The target is a response regulator receiver protein from Methylocella.

Target sequence: MTRAGEPPSKRILIVEDEPFVALSLVDTLSELGFDIAACVADVRGALEVIRREHLDGALLDVRLGSERIDPVAEMLDQRACPFIFTTGLGQADIPPEYANRAILQKPFGTAALVSMLDSVFGR

Starting nanobody binder, numbered sequentially along its chain: QVQLQESGGGLVQAGGSLRLSCAASGNNPWLASEGWYRQAPGKEREFVAGIWYHREAEADSVKGRFTISRDNAKNTVYLQMNSLKPEDTAVYYCAASASYGTPSYWGQGTQVTVSS

The two are predicted to dock like this:
Amino acid sequence: MTRAGEPPSKRILIVEDEPFVALSLVDTLSELGFDIAACVADVRGALEVIRREHLDGALLDVRLGSERIDPVAEMLDQRACPFIFTTGLGQADIPPEYANRAILQKPFGTAALVSMLDSVFGR
Amino acid sequence: QVQLQESGGGLVQAGGSLRLSCAASGNNPWLASEGWYRQAPGKEREFVAGIWYHREAEADSVKGRFTISRDNAKNTVYLQMNSLKPEDTAVYYCAASASYGTPSYWGQGTQVTVSS
């Protein structure tokens, strides 16, 4: 059976160690029609997903406990995969080499999230 | 301003069950997420279970044993705790947030003690 293709859902990685934030992001992105490739809480998990999965984008918490997000951002850049930082401390917490990247400062609302998803990941 | 009040804690034998309730009151903003954290003596507060609209999540240590649910008509969230173990002994806190961020509202906590 051959199916006429609707466009495939964009596959998104979520990197977030706070369960309340992670749950809300998964729920919202799923309701908007994104395909959640994974939701991981640490750098190692994120790098493993990037290595084995095709990704169309990512949401990256800048700090994951004592770990920094830099290795994940670097790998996504090498693959030309767009990403949005989420941060509790805002621009000052962002590594200087990523100063021009899209940022959502926690706490943020649904309207800000939807607008940023449209702007960075497109439709 | 939201006030969260937990109830249902107590002493229970290992293998037993308890149901915690968290009633929300006050000048309620719409809450984006609600859930439960716990803190054992000398340990950091840890996530137990959470709920947002139509999705739930439980910490791995309680998955299959604890179930979170919500009654919107009563503004109440429940944590059904089954097959309790001594390591589940902790103060359980209800938590809520109106936005994407860490919880903004916390209850006072209710003690759960599981004896062997």
């Amino acid at each position: 059976m051959t199916r006429a293709g609707e466009p495939p859902s964009k596959r998104i990685l979520i990197v977030e160690d706070e369960p309340f934030v992670a749950l809300s992001l998964v729920d919202t992105l799923s309701e908007l029609g994104f395909d959640i490739a994974a939701c991981v809480a640490d750098v190692r998990g994120a790098l493993e997903v990037i290595r084995r999965e095709h990704l169309d984008g990512a949401l990256l918490d800048v700090r994951l406990g004592s770990e920094r997000i830099d290795p994940v951002a670097e790998m996504l850049d090498q693959r030309a995969c767009p990403f949005i930082f989420t941060t509790g401390l805002g621009q000052a917490d962002i590594p200087p080499e990523y100063a021009n990247r899209a940022i959502l400062q926690k706490p943020f609302g649904t309207a800000a999230l939807v607008s940023m998803l449209d702007s960075v990941f497109g439709r | 301003q939201v006030q969260l009040q937990e109830s249902g804690g107590g002493l229970v034998q290992a293998g037993g069950s308890l149901r915690l309730s968290c009633a929300a009151s006050g000048n309620n903003p719409w809450l984006a997420s609600e859930g439960w954290y716990r803190q054992a003596p000398g340990k950091e507060r840890e996530f137990v279970a959470g709920i947002w609209y139509h999705r739930e999540a439980e910490a791995d240590s309680v998955k299959g044993r604890f179930t979170i649910s919500r009654d919107n008509a009563k503004n109440t969230v429940y944590l059904q705790m089954n097959s309790l173990k001594p390591e589940d002994t902790a103060v359980y806190y209800c938590a809520a947030s109106a936005s994407y961020g860490t919880p903004s509202y916390w209850g006072q906590g209710t003690q759960v003690t599981v004896s062997s």

All structures here are computed, and every outcome reflects a prediction about the interface rather than a measured affinity.

In round 1, where Ser33Pro is made, the binder's predicted affinity falls steeply. Ser33, in CDR1, lies against the target's Phe20, whereas the proline variant yields no reliable model of the complex. Proline removes a backbone NH and restricts backbone geometry, which may distort this part of the binding face. The starting design remains the current lead.

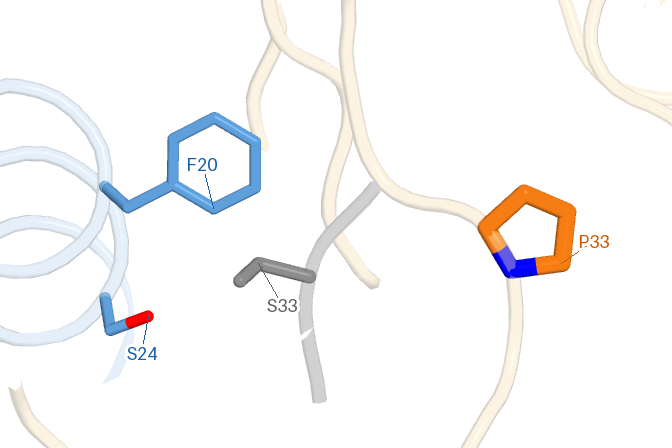
Ser33Pro overlaid on the earlier pose near target Phe20 and Ser24, with the old side chain in gray, the new one in orange and target residues in blue. Here and below, any dashes link polar atoms that lie close in one sampled model; the discussion ignores those that don't recur across predictions.

In round 2, the Glu34Met and Gly101Ser variant's affinity probably rises above that of the current lead. Position 34, in CDR1, only grazes target Phe20 with either side chain. In CDR3, Gly101 lightly brushes target Phe20, Val21 and Pro107, while serine settles against Pro107, and the neighboring binder residue Tyr100 gains a hydrogen bond to target Thr110. Serine may steady the loop, although its effect cannot be separated from that of the methionine. Both substitutions are carried forward.

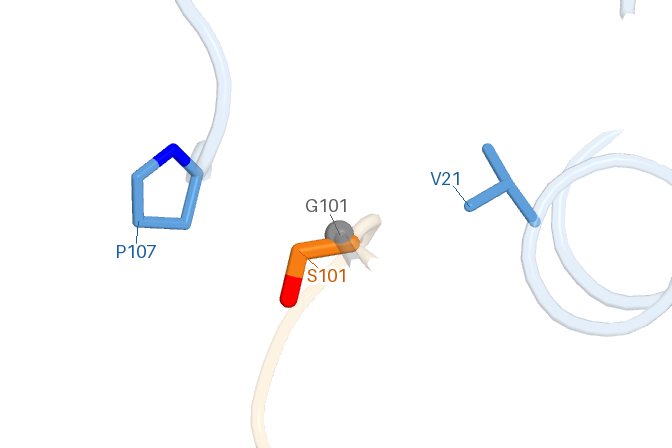
Gly101Ser beside target Val21 and Pro107.

In round 3, judged against the current lead, the Trp52Leu variant's predicted hold on the target is much firmer. Both side chains rest on target Leu23, Ser24 and Asp27, so the contact differences lie beyond this CDR2 position. Binder Ala95 now meets target Phe20, and Tyr100 exchanges its backbone pairing with target Phe108 for a backbone hydrogen bond to Ser24. Binder His54 loses its hydrogen bond to target Asp27 and its contact with Glu31. The smaller leucine may let the binder seat more snugly on the helix while still covering nonpolar Leu23. This variant becomes the current lead.

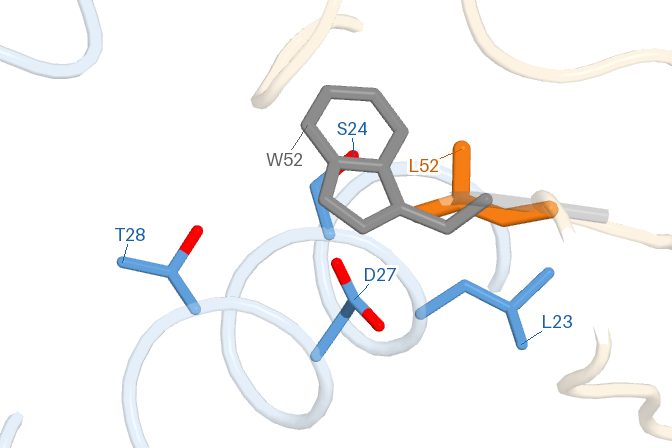
Trp52Leu against target Leu23, Ser24, Asp27 and Thr28.

In round 4, the predicted effect of Ala96Pro together with Pro103Leu is strongly detrimental. Both positions lie in CDR3, where Ala96 skims target Phe20 and Pro103 presses against it. The variant cannot be placed on the target with confidence. Adding one proline and removing another could reshape the loop around that ring, but either change might be responsible. Neither is kept.

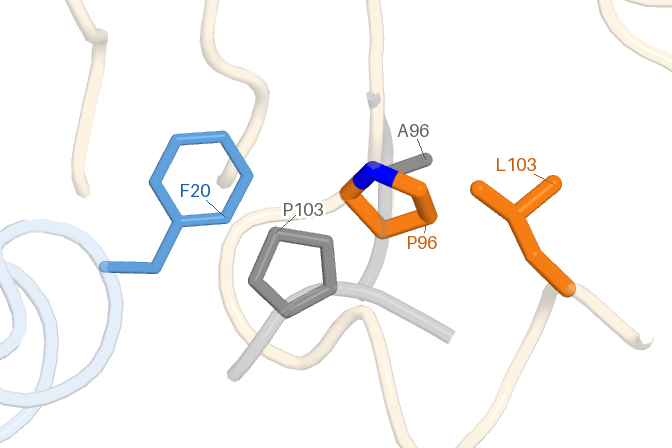
Ala96Pro and Pro103Leu overlaid on the earlier pose beside target Phe20.

In round 5, introducing Ile51Phe into the binder sharply lowers its expected affinity for the target. Ile51, in CDR2, makes only glancing contact with target Leu23, and no dependable complex emerges with phenylalanine. So little contact does not explain the loss, though the larger ring may disturb the binder's own packing beneath CDR2. Isoleucine stays.

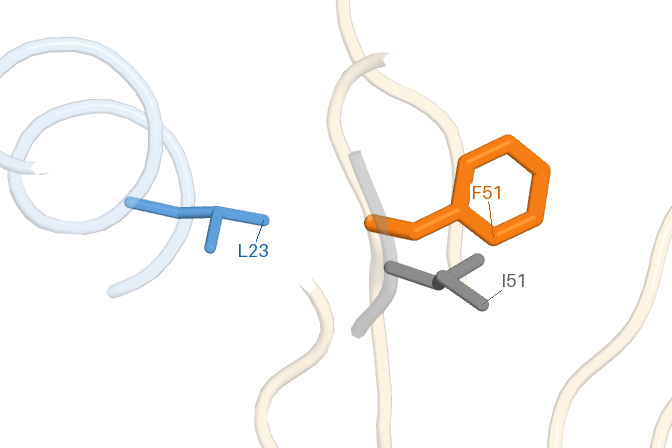
Ile51Phe near target Leu23.

In round 6, where Ser33Met and Glu56Val are made, the binder's predicted affinity is essentially preserved. Met33 keeps the serine's contact with target Phe20 and also reaches Leu23, while CDR2 position 56 remains at the fringe of Leu23. A flexible, nonpolar chain can evidently be accommodated at position 33, but the extra contact brings the pair no net gain. The current lead is unchanged.

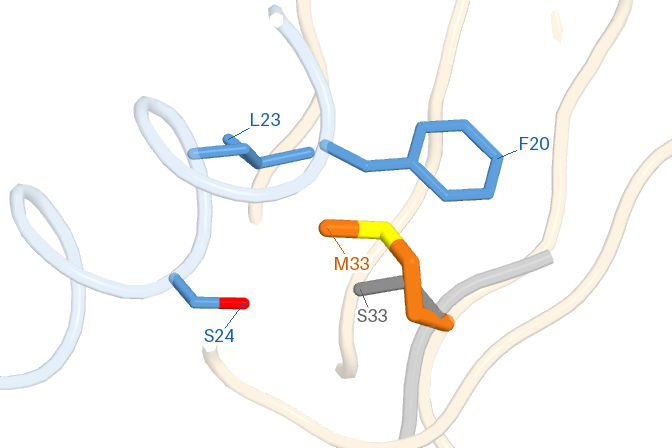
Ser33Met among target Phe20, Leu23 and Ser24.

In round 7, the Tyr100Phe variant's affinity probably sinks below that of the current lead. Tyr100 of CDR3 nestles among target Ser24, Leu25, Thr28, Phe108, Gly109, Thr110 and Leu113, where a helix meets a loop and the start of another helix. Phenylalanine keeps all this packing but loses the hydrogen bonds to Thr28 and Thr110, along with the backbone hydrogen bond to Ser24. Because the side chains differ only by a hydroxyl, the result suggests that this site rewards a polar tip on the ring. Tyrosine is retained.

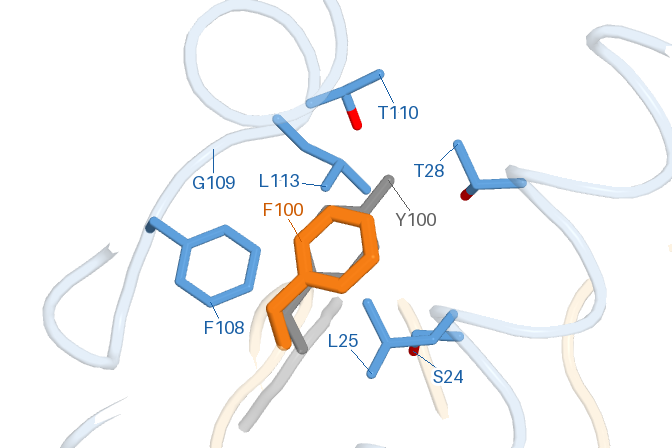
Tyr100Phe among target Ser24, Leu25, Thr28, Phe108, Gly109, Thr110 and Leu113.

In round 8, relative to the current lead, the Ser97Pro variant's modelled hold on the target is much looser. This CDR3 position touches target Phe20 both before and after, but binder Ser33, Tyr37 and Ala95 all lose contact with that ring. Tyr100 regains its backbone pairing with target Phe108, and Ser101 gains packing against target Pro107, without making up the deficit. Proline appears to shift the binder so that Phe20 is less well enclosed. The substitution is dropped.

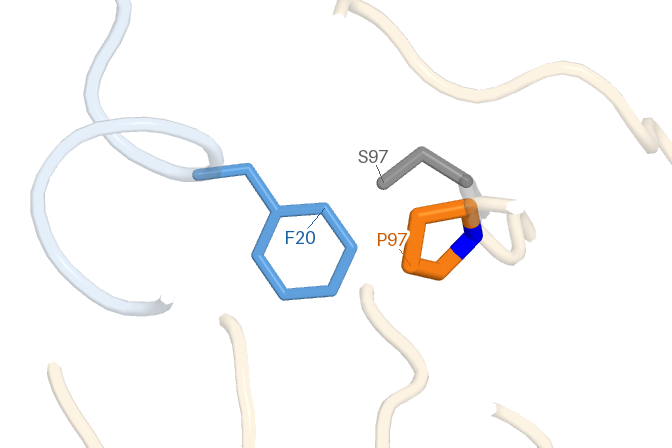
Ser97Pro beside target Phe20.

In round 9, the expected effect of Ala95Asn on affinity is severely detrimental. The methyl group of Ala95, at the base of CDR3, lies against target Phe20, and the asparagine variant has no trustworthy bound structure. An amide buried beside a phenyl ring would shed water with few hydrogen-bond partners to replace it, which may account for the loss. Alanine stays.

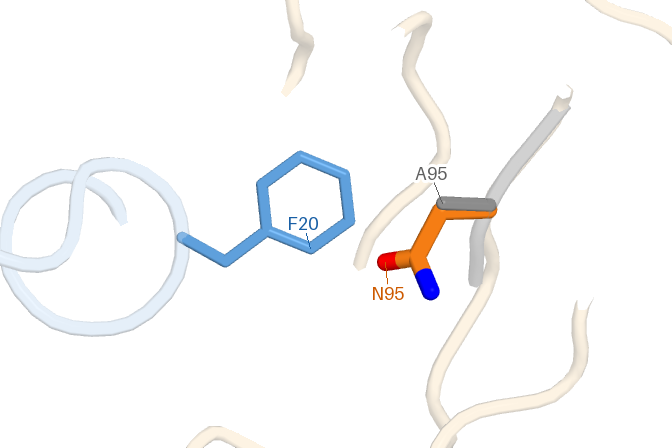
Ala95Asn overlaid on the earlier pose beside target Phe20.

In round 10, introducing Glu56Leu and Tyr100Val greatly lowers the binder's predicted affinity. Position 56 still only brushes target Leu23. Val100 touches target Ser24, Leu25 and Phe108, but no longer reaches Thr28, Gly109, Thr110 or Leu113. The tyrosine's hydrogen bonds give way to a backbone pairing with Phe108, and binder Ser101 gains packing against target Pro107. The short valine, leaving much of the site empty, is the likelier cause, although the pair does not isolate it. Neither substitution is kept.

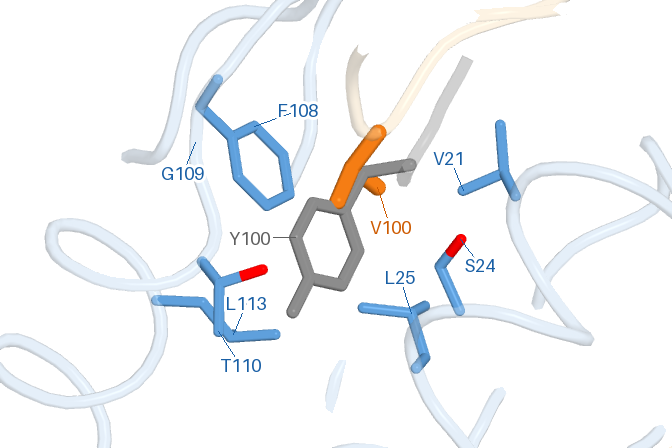
Tyr100Val among target Val21, Ser24, Leu25, Phe108, Gly109, Thr110 and Leu113.

In round 11, where Gly35Tyr is made, the binder's computed affinity drops sharply. Gly35, at the end of CDR1, has only marginal contact with target Phe20, and tyrosine leaves the binding arrangement unresolved. Glycine may be useful because it has no side chain, leaving room for the target's ring that tyrosine would occupy. Glycine is retained.

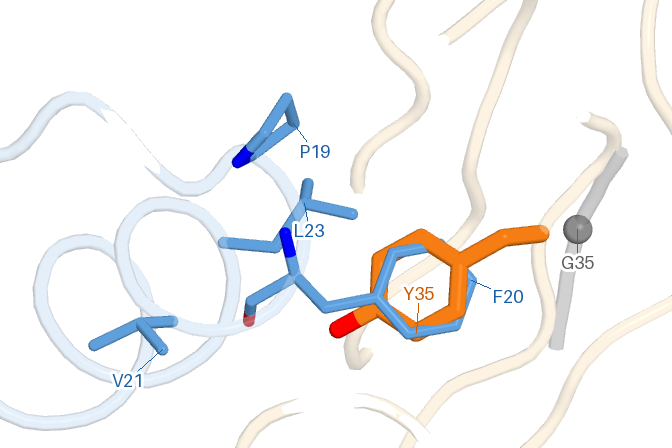
Gly35Tyr overlaid on the earlier pose near target Pro19, Phe20, Val21 and Leu23.

In round 12, the Leu52Asn and Tyr100Gly variant's affinity probably sinks far below that of the current lead. Asn52 stays against target Leu23 and Asp27 but loses Ser24, and it offers Leu23 a polar amide in place of a hydrocarbon. Gly100 gives up the tyrosine's packing and hydrogen bonds, merely skimming target Val21, Ser24, Lys106 and Phe108. Contacts thin out at both sites, so the loss cannot be apportioned. Both substitutions are discarded.

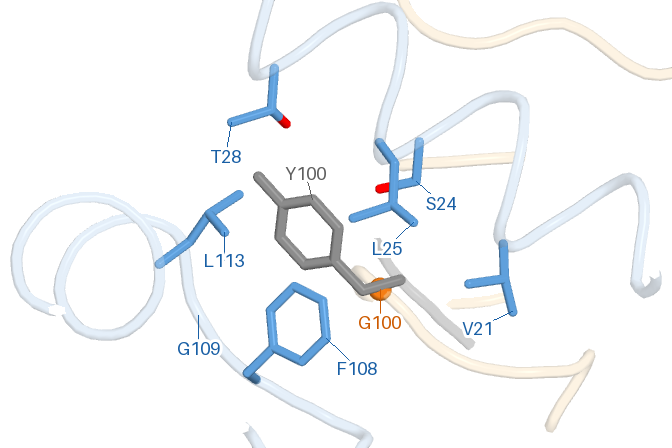
Tyr100Gly near target Val21, Ser24, Leu25, Thr28, Phe108, Gly109 and Leu113.

In round 13, compared with the current lead, the variant carrying Ser33Trp and Tyr100Ser has a far looser predicted hold on the target. No convincing complex is obtained, so its contacts are unknown. Tryptophan may crowd target Phe20 where Ser33 fitted, while serine at position 100 retains a hydroxyl but lacks the ring that carried it to target Thr28 and Thr110. Either could suffice, and neither is carried forward.

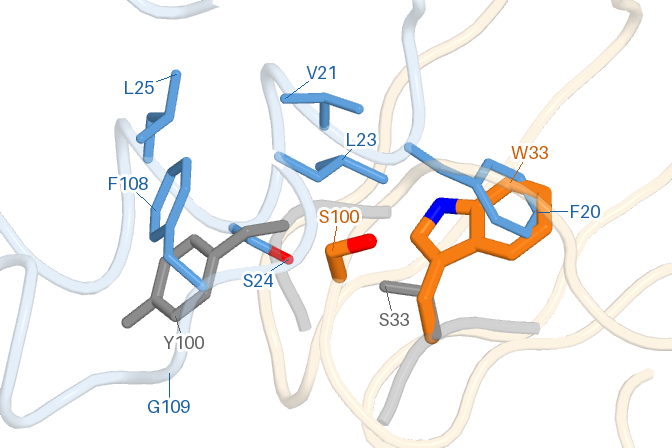
Ser33Trp and Tyr100Ser overlaid on the earlier pose near target Phe20, Val21, Leu23, Ser24, Leu25, Phe108 and Gly109.

In round 14, the predicted effect of Arg55Gly on affinity is highly detrimental. Arg55, in CDR2, lies along target Val26 and Asp27, forms a salt bridge with Asp27 and hydrogen-bonds to Ser30. Glycine keeps only a faint contact with Asp27. Losing both the charge pairing and the long side chain's packing plausibly explains the result, and added loop flexibility may contribute. Arginine stays.

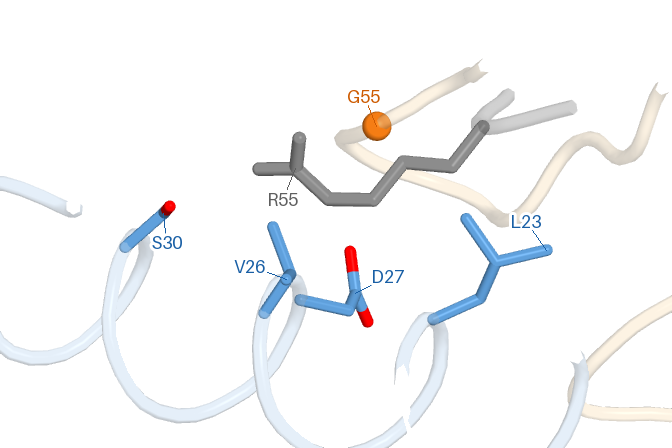
Arg55Gly near target Leu23, Val26, Asp27 and Ser30.

In round 15, introducing Ser33Tyr into the binder greatly lowers its predicted affinity. The serine's contact with target Phe20 gives way to a complex that cannot be modelled reliably. Since methionine was accommodated here and the tryptophan-containing variant also fared poorly, the space seems to admit a slender, flexible chain but not a broad, rigid ring. Serine is retained.

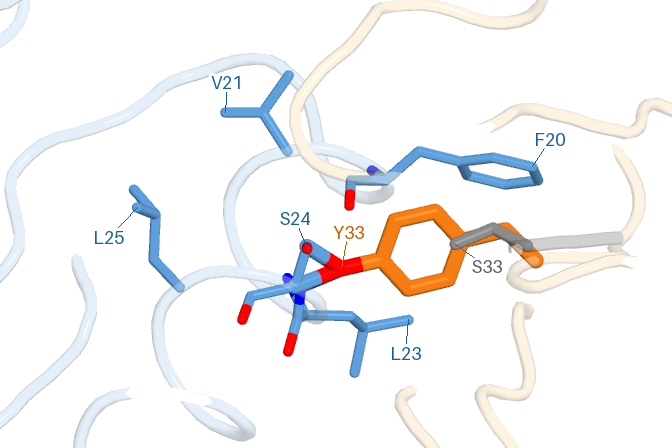
Ser33Tyr overlaid on the earlier pose near target Phe20, Val21, Leu23, Ser24 and Leu25.

In round 16, where Ser99Arg is made, the binder's predicted affinity climbs. Ser99, in CDR3, scarcely reaches target Ser24 and Phe108. The longer arginine forms a salt bridge with target Asp27 and a hydrogen bond to Thr28. The gain probably comes from putting a nearly idle position to work on the helix's polar surface, where the carboxylate of Asp27 can pair with both binder Arg55 and Arg99. This variant becomes the current lead.

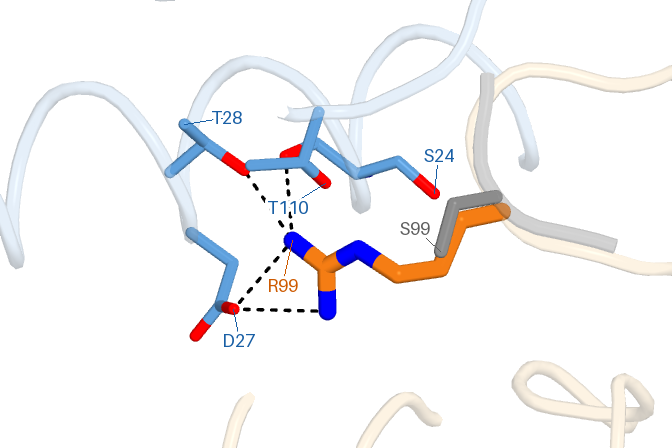
Ser99Arg near target Ser24, Asp27, Thr28 and Thr110.

In round 17, the Met34Ile and Ala95Val variant's affinity probably stays level with that of the current lead. Ile34 grazes target Phe20 as methionine did, and Val95 keeps the alanine's contact with the ring, while binder Ala57 loses its contact with target Leu23. Valine's tolerance at position 95, in this pairing, suggests that asparagine's difficulty was polarity or shape more than size. Neither substitution is adopted.

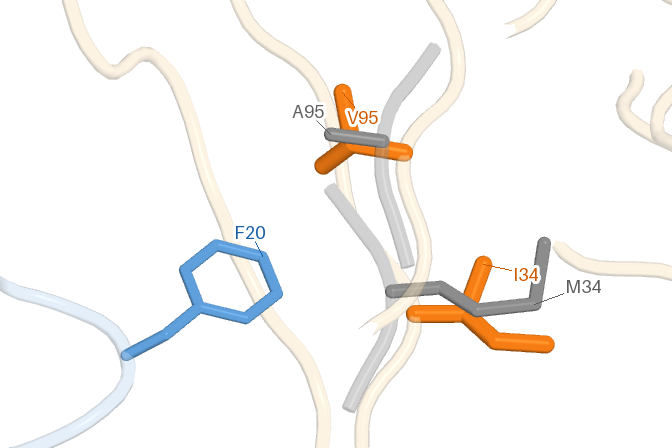
Met34Ile and Ala95Val beside target Phe20.

The best design overall is the round 16 variant, which carries Glu34Met, Trp52Leu, Ser99Arg and Gly101Ser. Its interface is modelled with confidence, and it is predicted to bind much better than the starting nanobody.

Final binder sequence: QVQLQESGGGLVQAGGSLRLSCAASGNNPWLASMGWYRQAPGKEREFVAGILYHREAEADSVKGRFTISRDNAKNTVYLQMNSLKPEDTAVYYCAASARYSTPSYWGQGTQVTVSS

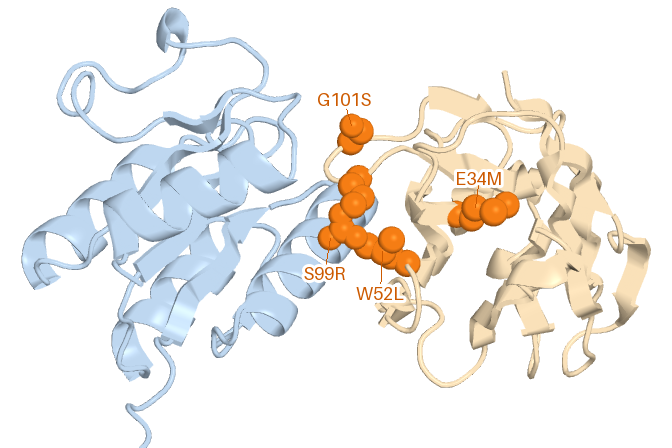
The whole final complex, with the target in pale blue, the binder in pale orange and side chains that differ from the start as orange spheres.

Against this target, the predictions favor a close-fitting cradle for target Phe20, formed by binder Ser33, Ala95, Ser97 and Pro103 together with framework Tyr37 and Phe47. Position 95 is best kept small and nonpolar, position 33 small or flexible, and position 35 as glycine. Aromatic rings at 33, 35 or 51, asparagine at 95, and proline at 33 or 97 are all disfavored, as is the combination of Ala96Pro and Pro103Leu.

Farther along the target helix, the predictions favor a medium-sized aliphatic side chain at binder position 52, where leucine covers target Leu23 and outperforms tryptophan. They also favor long, positively charged side chains at binder positions 55 and 99, both paired with target Asp27. At binder position 100 they favor tyrosine, whose ring fills the site lined by target Leu25, Phe108 and Leu113 and whose hydroxyl can engage Thr28 and Thr110. Every variant that replaces it is predicted to bind more weakly, so both the ring and its hydroxyl are worth preserving.